Fitting a helical minibinder to a Cof-type hydrolase

A protein surface that mixes oily and charged groups poses an awkward problem: a binder must cover the nonpolar parts without stripping water from polar groups that it cannot partner. The site considered here, on a Cof-type HAD-IIB family hydrolase from the Parcubacteria group, was such a surface. Its strands carried mostly hydrophobic side chains, while the surrounding loops included histidines, arginines and a glutamate.

The target sequence was: MFSTNRQDFSKLLVIDLDDTLIGIGHRISQKNVSAVRRAARQGVAVTIATGRTFQTTQPFAKQLGIRLPLICYHGALVRTEHKVYIERMLPEFFIRSLIAFASRHKVQVCFYVSHHNIIYFNRPLDAFAKEYLNKIERVREITLVDFSTYTLLRTPIKCMMIGPEDKIARLEKLARKRWRTEMYITRSRPTLLEFLNNDISKGKAVEFIAKKFHIQPRNVVVIGDSYNDISMFRVAGTSIAVKNAPHEVEQAADHVVASWNHDGVAEAVEKFVVER

The binder, a helical protein of 73 residues, began as: PSEELLEAHDAYDEALRKMQRLKYGEGEDPRAALEEYYRAEERLKRVPGGRRVSKAFKAHAAYLLGVVAEAMR

Predicted starting complex, target first:
Amino acid sequence: MFSTNRQDFSKLLVIDLDDTLIGIGHRISQKNVSAVRRAARQGVAVTIATGRTFQTTQPFAKQLGIRLPLICYHGALVRTEHKVYIERMLPEFFIRSLIAFASRHKVQVCFYVSHHNIIYFNRPLDAFAKEYLNKIERVREITLVDFSTYTLLRTPIKCMMIGPEDKIARLEKLARKRWRTEMYITRSRPTLLEFLNNDISKGKAVEFIAKKFHIQPRNVVVIGDSYNDISMFRVAGTSIAVKNAPHEVEQAADHVVASWNHDGVAEAVEKFVVER
Amino acid sequence: PSEELLEAHDAYDEALRKMQRLKYGEGEDPRAALEEYYRAEERLKRVPGGRRVSKAFKAHAAYLLGVVAEAMR
Repeated sequence: MFSTNRQDFSKLLVIDLDDTLIGIGHRISQKNVSAVRRAARQGVAVTIATGRTFQTTQPFAKQLGIRLPLICYHGALVRTEHKVYIERMLPEFFIRSLIAFASRHKVQVCFYVSHHNIIYFNRPLDAFAKEYLNKIERVREITLVDFSTYTLLRTPIKCMMIGPEDKIARLEKLARKRWRTEMYITRSRPTLLEFLNNDISKGKAVEFIAKKFHIQPRNVVVIGDSYNDISMFRVAGTSIAVKNAPHEVEQAADHVVASWNHDGVAEAVEKFVVER
Repeated sequence: PSEELLEAHDAYDEALRKMQRLKYGEGEDPRAALEEYYRAEERLKRVPGGRRVSKAFKAHAAYLLGVVAEAMR
């Protein structure tokens, strides 16, 4: 025995979310939805790999009919609604150093706790940070905490520093000089500097899912648009960049398809994933 | 931290978030939210380490109590 309700998948398709499947403030195009659902009907395992939280990713997964674990927080969290497969928190040792760094440089800082999807802030959002977070993360419920008297009882999964582009660029250089071998540091947008556990990547999460579902690397297809997706390109049998990607990202991929806003995901699925 | 402290903290966080939703017209009953807050705060303060947690949220809680008072008007 047991066997039974096990589903055998022919391929694994992993799709980056922002600027690959969607743009900021946009829905998934109907052509992209139809193509992805067709792949699933042909026995292709499908999931999303994103820097977003699980909660903000779930509506898109639901629209695509995805039941596999979602790769969230750049690979630091891999989970379904009911089960956590990977959860890589920031090392507790660095939390005070990050708070001190943000204070010294007078930059807005927050910590994401994946348990109950809570975000702790050291002070009220300034108008700049509020606008940006509301539009992308839909953060309306903020929790203010006096970090001088508070030890984070639940270890955060991510630290994020938010500020003007030129300041964040300078802080990125300083932070990488200090911690590049000790934390995963990414500047996901010009105004956002993120810190996560150093033992993560989208690629490692893709390898985990492929192994979990008994899918050979040669049958893994990944689609992305950014430097953070190159780790997926390196582990997949077929890697695909959308045309809106930087030149270096296009060069790292096996194929290039149309931009996110011209149904690039649908093109990739039709050309490289589904059988006609 | 003890499981009792983590559970009390979670209940306290949820009570704070329920009060915050009233700011956006999304809360259901300001009186119920206020009662839940005081229950959660009392529970938190009785747990070893809970007074330190409550202190860290002091300014935030004070702000949200003002939100509730405005909603009850």

All structures and binding outcomes described here came from a structure prediction model, and none was measured. Each mutant was built on the best design so far, called the template, and compared with it. Mutations were always in the binder, and target residues are identified as such.

The first mutant changed Val53 to Tyr and His60 to Met, both in helix 3. The model could not place the starting design reliably, so neither original residue had defined contacts. The mutant came out behind in the prediction and was dropped. It also lacked a settled position on the target, leaving no structural explanation and no way to separate the two mutations.

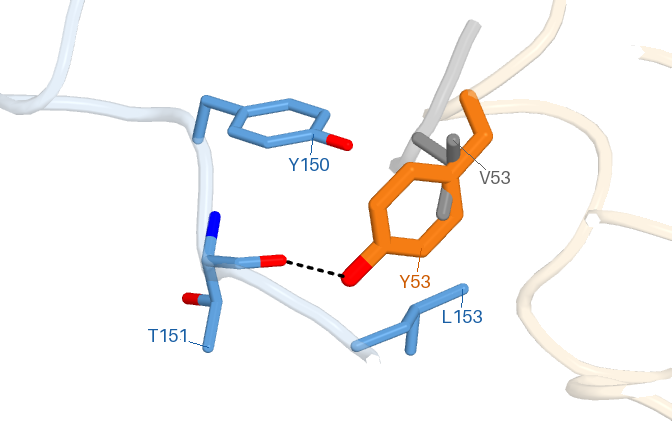
Val53 to Tyr near target Tyr150, Thr151 and Leu153, with the old side chain in gray, the new one in orange and target residues in blue. Here and below, any dashes link polar atoms that lie close in one sampled model; only those that persist from model to model count as bonds in the text.

The second mutant changed Asp13 to Val in helix 1, again at a position with no assignable partner. Predicted binding was stronger, and this became the template. The binder now took up a defined position, with Val13 resting against target Ile118. Burying a carboxylate beside a hydrocarbon is costly, so valine probably suited this strand by offering a nonpolar surface that shed water easily.

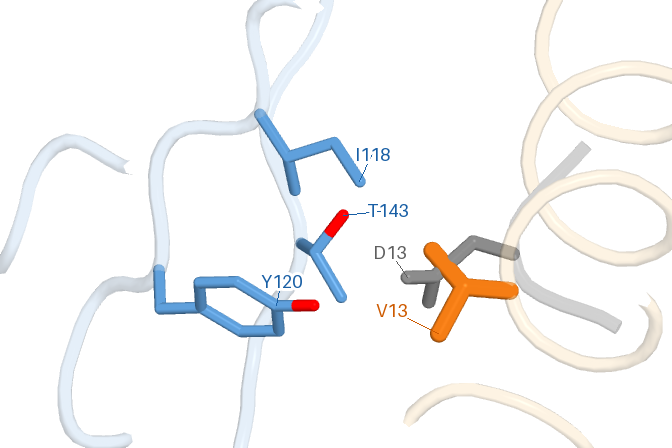
Asp13 to Val, with target Ile118, Tyr120 and Thr143.

Next came His60 to Phe in helix 3, where the histidine lay against target Thr143 and Leu144. The mutant outperformed the template in silico and replaced it. Phe60 touched the same residues, so the gain plausibly came from the character of the ring: a larger, fully nonpolar face against this stretch of strand.

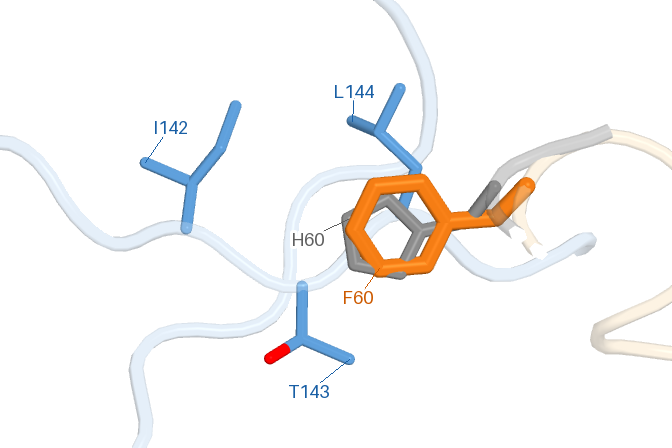
His60 to Phe, with target Ile142, Thr143 and Leu144.

Arg21 to Phe altered a helix 1 residue that leaned on target Glu141 and formed a salt bridge with it. By the model, this mutant was less likely to bind, and Arg21 stayed. Phenylalanine still reached the glutamate but could not pair with its charge. Gln20 also lost contact with target Glu141, and Tyr24 lost a hydrogen bond to the backbone of target Arg140. The ring that had suited the strand seemed a poor match for this charged loop.

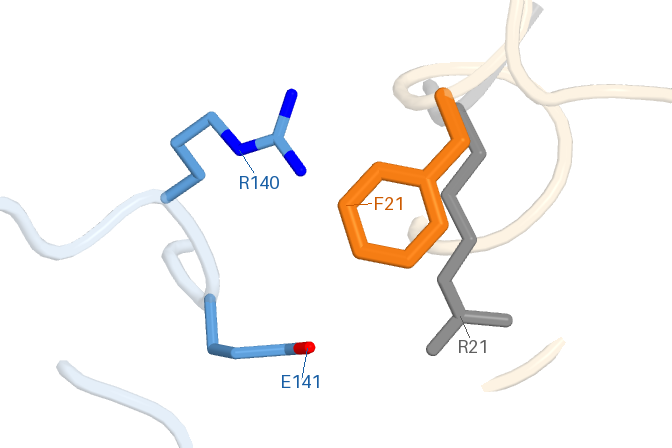
Arg21 to Phe, with target Arg140 and Glu141.

The fifth mutant combined Leu6 to Val with Phe60 to Arg. Leu6, in helix 1, nestled against target Leu153 and Arg154, while Phe60 covered target Thr143 and Leu144. Predicted binding was far weaker, and both mutations were discarded. The model no longer found a reliable arrangement for the complex. Shortening one hydrophobic contact and putting a charge into another could each have done harm, but their shares could not be distinguished.

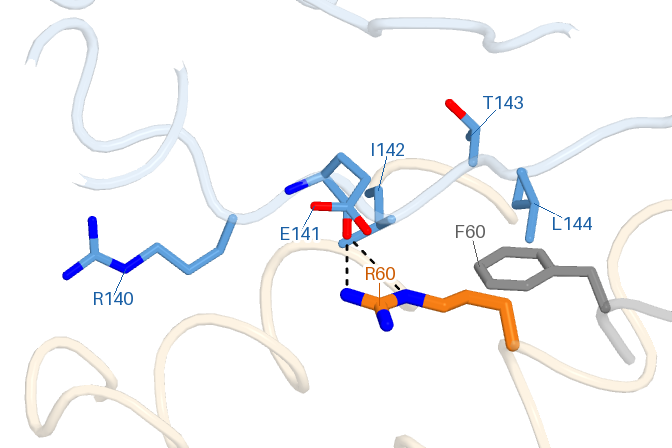
Phe60 to Arg, with the target segment from Arg140 to Leu144.

Ala56 to Leu changed a helix 3 residue that touched target Tyr150 and shared a backbone-to-backbone hydrogen bond with target Asp146. The mutant fell far behind in the prediction, so alanine remained. No dependable placement emerged. Backbones close enough to hydrogen bond leave little space between them, and leucine was probably too bulky to fit.

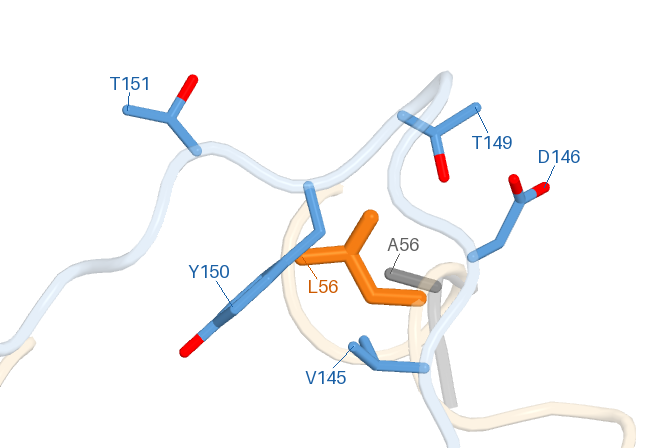
Ala56 to Leu, overlaid on the template's pose, with target Val145, Asp146, Thr149, Tyr150 and Thr151.

The seventh mutant paired Phe57 to His with Ala59 to Pro, both in helix 3. Phe57 sat among target Tyr120, Thr143, Val145 and Tyr150, whereas Ala59 had no consistent partner. The pair came out ahead in the prediction, and both entered the template. His57 touched target Thr143 and hydrogen bonded to it, and Pro59 met target Arg123.

Contacts shifted elsewhere too. Asp10 gained a hydrogen bond to target His116, and Val13 settled against target His116 and Ile118. Meanwhile Arg17 lost its hydrogen bond to the backbone of target His116, Arg21 its packing against target Glu141, and Ala56 its backbone bond to target Asp146. The binder may have reseated itself, through the new polar ring or proline's constraint on the helix, but neither mutation could be credited alone.

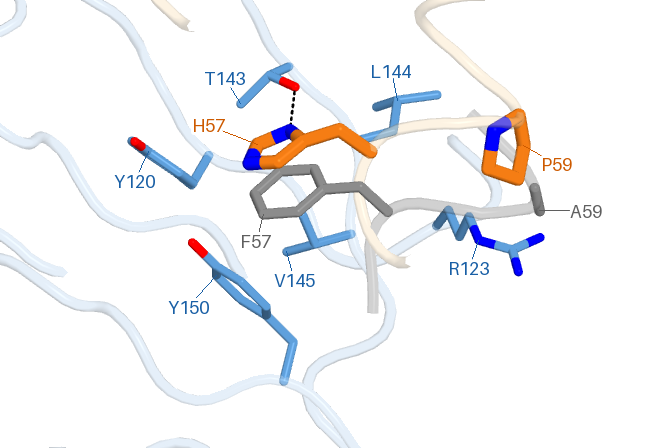
Phe57 to His and Ala59 to Pro, with target Tyr120, Arg123, Thr143, Leu144, Val145 and Tyr150.

His9 to Glu replaced a helix 1 ring that contacted target Tyr120 and Leu153 and hydrogen bonded to target Tyr150. This mutant underperformed by a wide margin in silico and was set aside. Its position on the target became uncertain. In this sequence context, the binder apparently could not absorb the exchange of a well-connected ring for a negative charge.

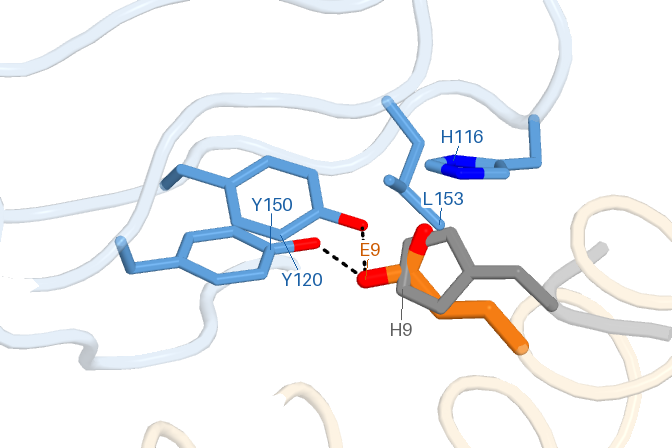
His9 to Glu, with target His116, Tyr120, Tyr150 and Leu153.

The ninth mutant changed Gln20 to Tyr in helix 1. The glutamine lay along target Glu141 and hydrogen bonded to the backbone of target Ile142. The mutation was expected to hurt binding and was not kept. Tyr20 pressed against target Arg140 and Ile142 without that hydrogen bond. Elsewhere, Arg17 regained its bond to the backbone of target His116, His57 reached target Val145, and Glu26 no longer sat near the like charge of target Glu141. These apparent benefits did not suffice, suggesting that the amide's bond to the strand backbone was worth more.

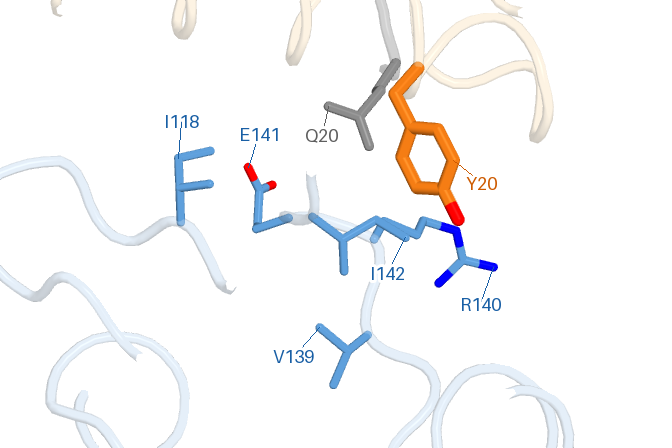
Gln20 to Tyr, with target Ile118 and Val139 to Ile142.

The tenth mutant carried Gln20 to Tyr together with Lys45 to Ser. Gln20 had the partners just described, while Lys45, in helix 2, made no lasting contact with the target. The model rated this mutant much less likely to bind, and the template stood. Tyr20 again met target Arg140 and Ile142, and other changes included a hydrogen bond from His9 to target Tyr120 and packing of Glu26 against target Arg140. The larger setback than with Tyr20 alone implicated Ser45, although the contacts did not explain it. Serine's low helix propensity was one possible cause.

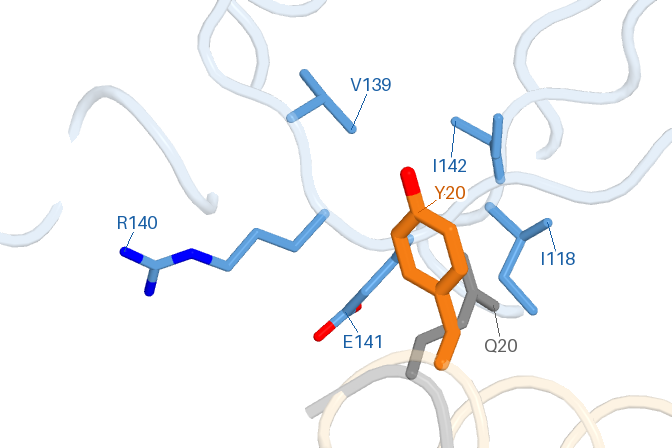
Gln20 to Tyr in the double mutant, with target Ile118, Arg140, Glu141 and Ile142.

The eleventh mutant joined His9 to Glu with Arg17 to Gln. His9 still engaged target Tyr120, Tyr150 and Leu153. Arg17, further along helix 1, lay across target Ile118 and Glu141 and formed a salt bridge with the latter. Predicted binding grew stronger, and both mutations passed into the template. Glu9 touched only target Leu153. Gln17 kept the arginine's packing and hydrogen bonded to target Glu141 and the backbone of target His116. In addition, Arg21, Val53 and His57 gained contact with target Glu141, Tyr150 and Tyr120, respectively.

Because His9 to Glu alone had fared so poorly on the same template, the reversal pointed to Gln17. Its amide may have fixed the helix more precisely than the long, flexible arginine. Whether Glu9 now helped or was merely tolerated remained unknown.

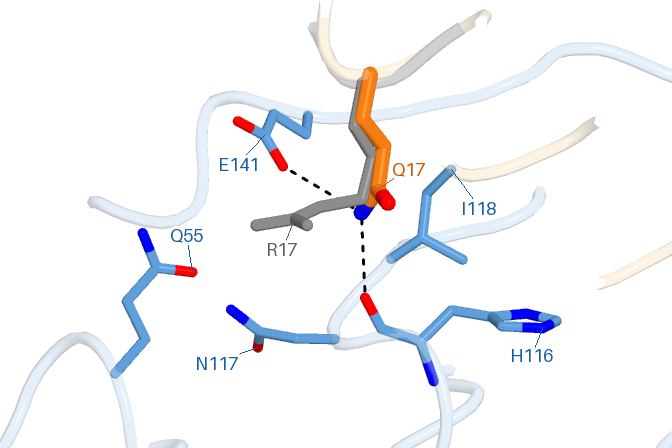
Arg17 to Gln, with target Gln55, His116, Asn117, Ile118 and Glu141.

Leu6 to Lys and Asp10 to Glu were then made together in helix 1. Leu6 adjoined target Leu153 and Arg154, while Asp10 hydrogen bonded to target His115 and His116 and formed a salt bridge with target Arg154. The mutant trailed the template in the prediction and was dropped. Lys6 retained the packing but brought a positive charge close to target Arg154. Glu10 kept the salt bridge and the hydrogen bond to target His115, but lost the one to target His116. Although Glu3 gained a salt bridge to target Arg154, Gln17 lost its hydrogen bonds. Charge repulsion, an overlong acid or both may have been responsible.

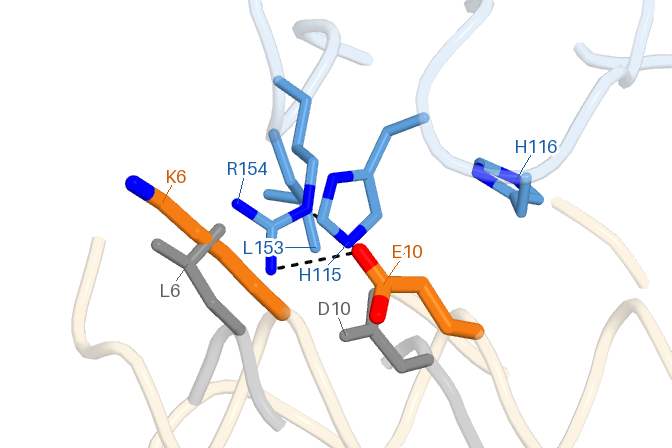
Leu6 to Lys and Asp10 to Glu, with target His115, His116, Leu153 and Arg154.

Leu5 to Asn changed a residue near the start of helix 1 that rested on target Leu153. Binding was predicted to be much weaker, and leucine was retained. The mutant could not be placed with any certainty. Asparagine is shorter, polar and a poorer helix former, so it may have both removed a hydrophobic contact and frayed the helix.

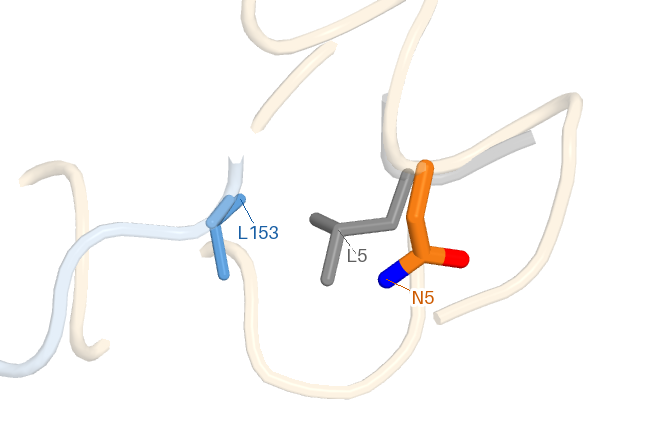
Leu5 to Asn, overlaid on the template's pose, with target Leu153.

Gln17 to Glu altered the amide that lay against target Ile118 and hydrogen bonded to target Glu141 and the backbone of target His116. This mutation was expected to hurt severely and was rejected. The model no longer settled on a bound arrangement. Glutamate has nearly the shape of glutamine, but its charged side chain cannot donate hydrogen bonds and would probably repel target Glu141.

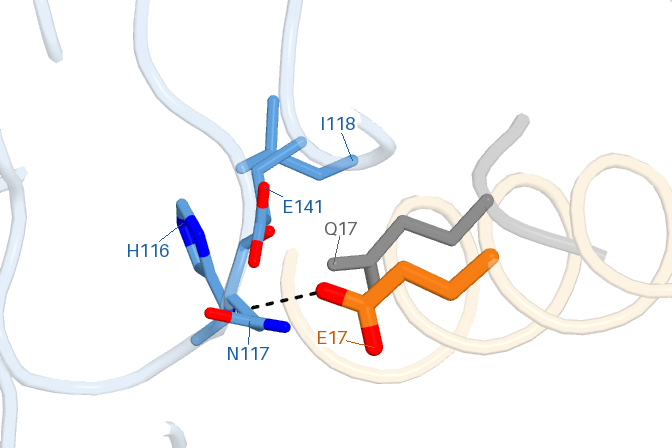
Gln17 to Glu, with target His116, Asn117, Ile118 and Glu141.

The best design overall was the eleventh mutant, which carried His9 to Glu, Asp13 to Val, Arg17 to Gln, Phe57 to His, Ala59 to Pro and His60 to Phe. It came out far ahead of the starting design in the prediction, with a confidently modelled interface.

Its sequence was: PSEELLEAEDAYVEALQKMQRLKYGEGEDPRAALEEYYRAEERLKRVPGGRRVSKAHKPFAAYLLGVVAEAMR

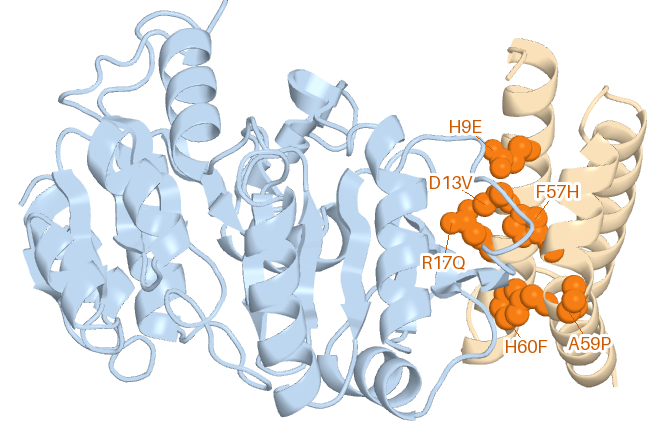
The whole final complex, with the target in pale blue, the binder in pale orange and side chains that differ from the start as orange spheres.

The predictions favored a binder whose helices 1 and 3 matched this target patch by patch. Nonpolar side chains belonged on nonpolar ground: Leu5 and Leu6 at target Leu153, Val13 at target Ile118, and Phe60 along target Ile142 to Leu144. Polar groups needed the appropriate reach and charge: Asp10 for target His115, His116 and Arg154, neutral amides at positions 17 and 20 for the target backbone, and Arg21 for target Glu141. Position 56 was best left small, His57 and Pro59 were supported only as a pair, and Glu9 only alongside Gln17. The model disfavored an acid at position 17, aromatic rings at positions 20 and 21, bulk at position 56 and a short polar residue at position 5. With less certainty, since they appeared only in double mutants, it also argued against positive charges at positions 6 and 60.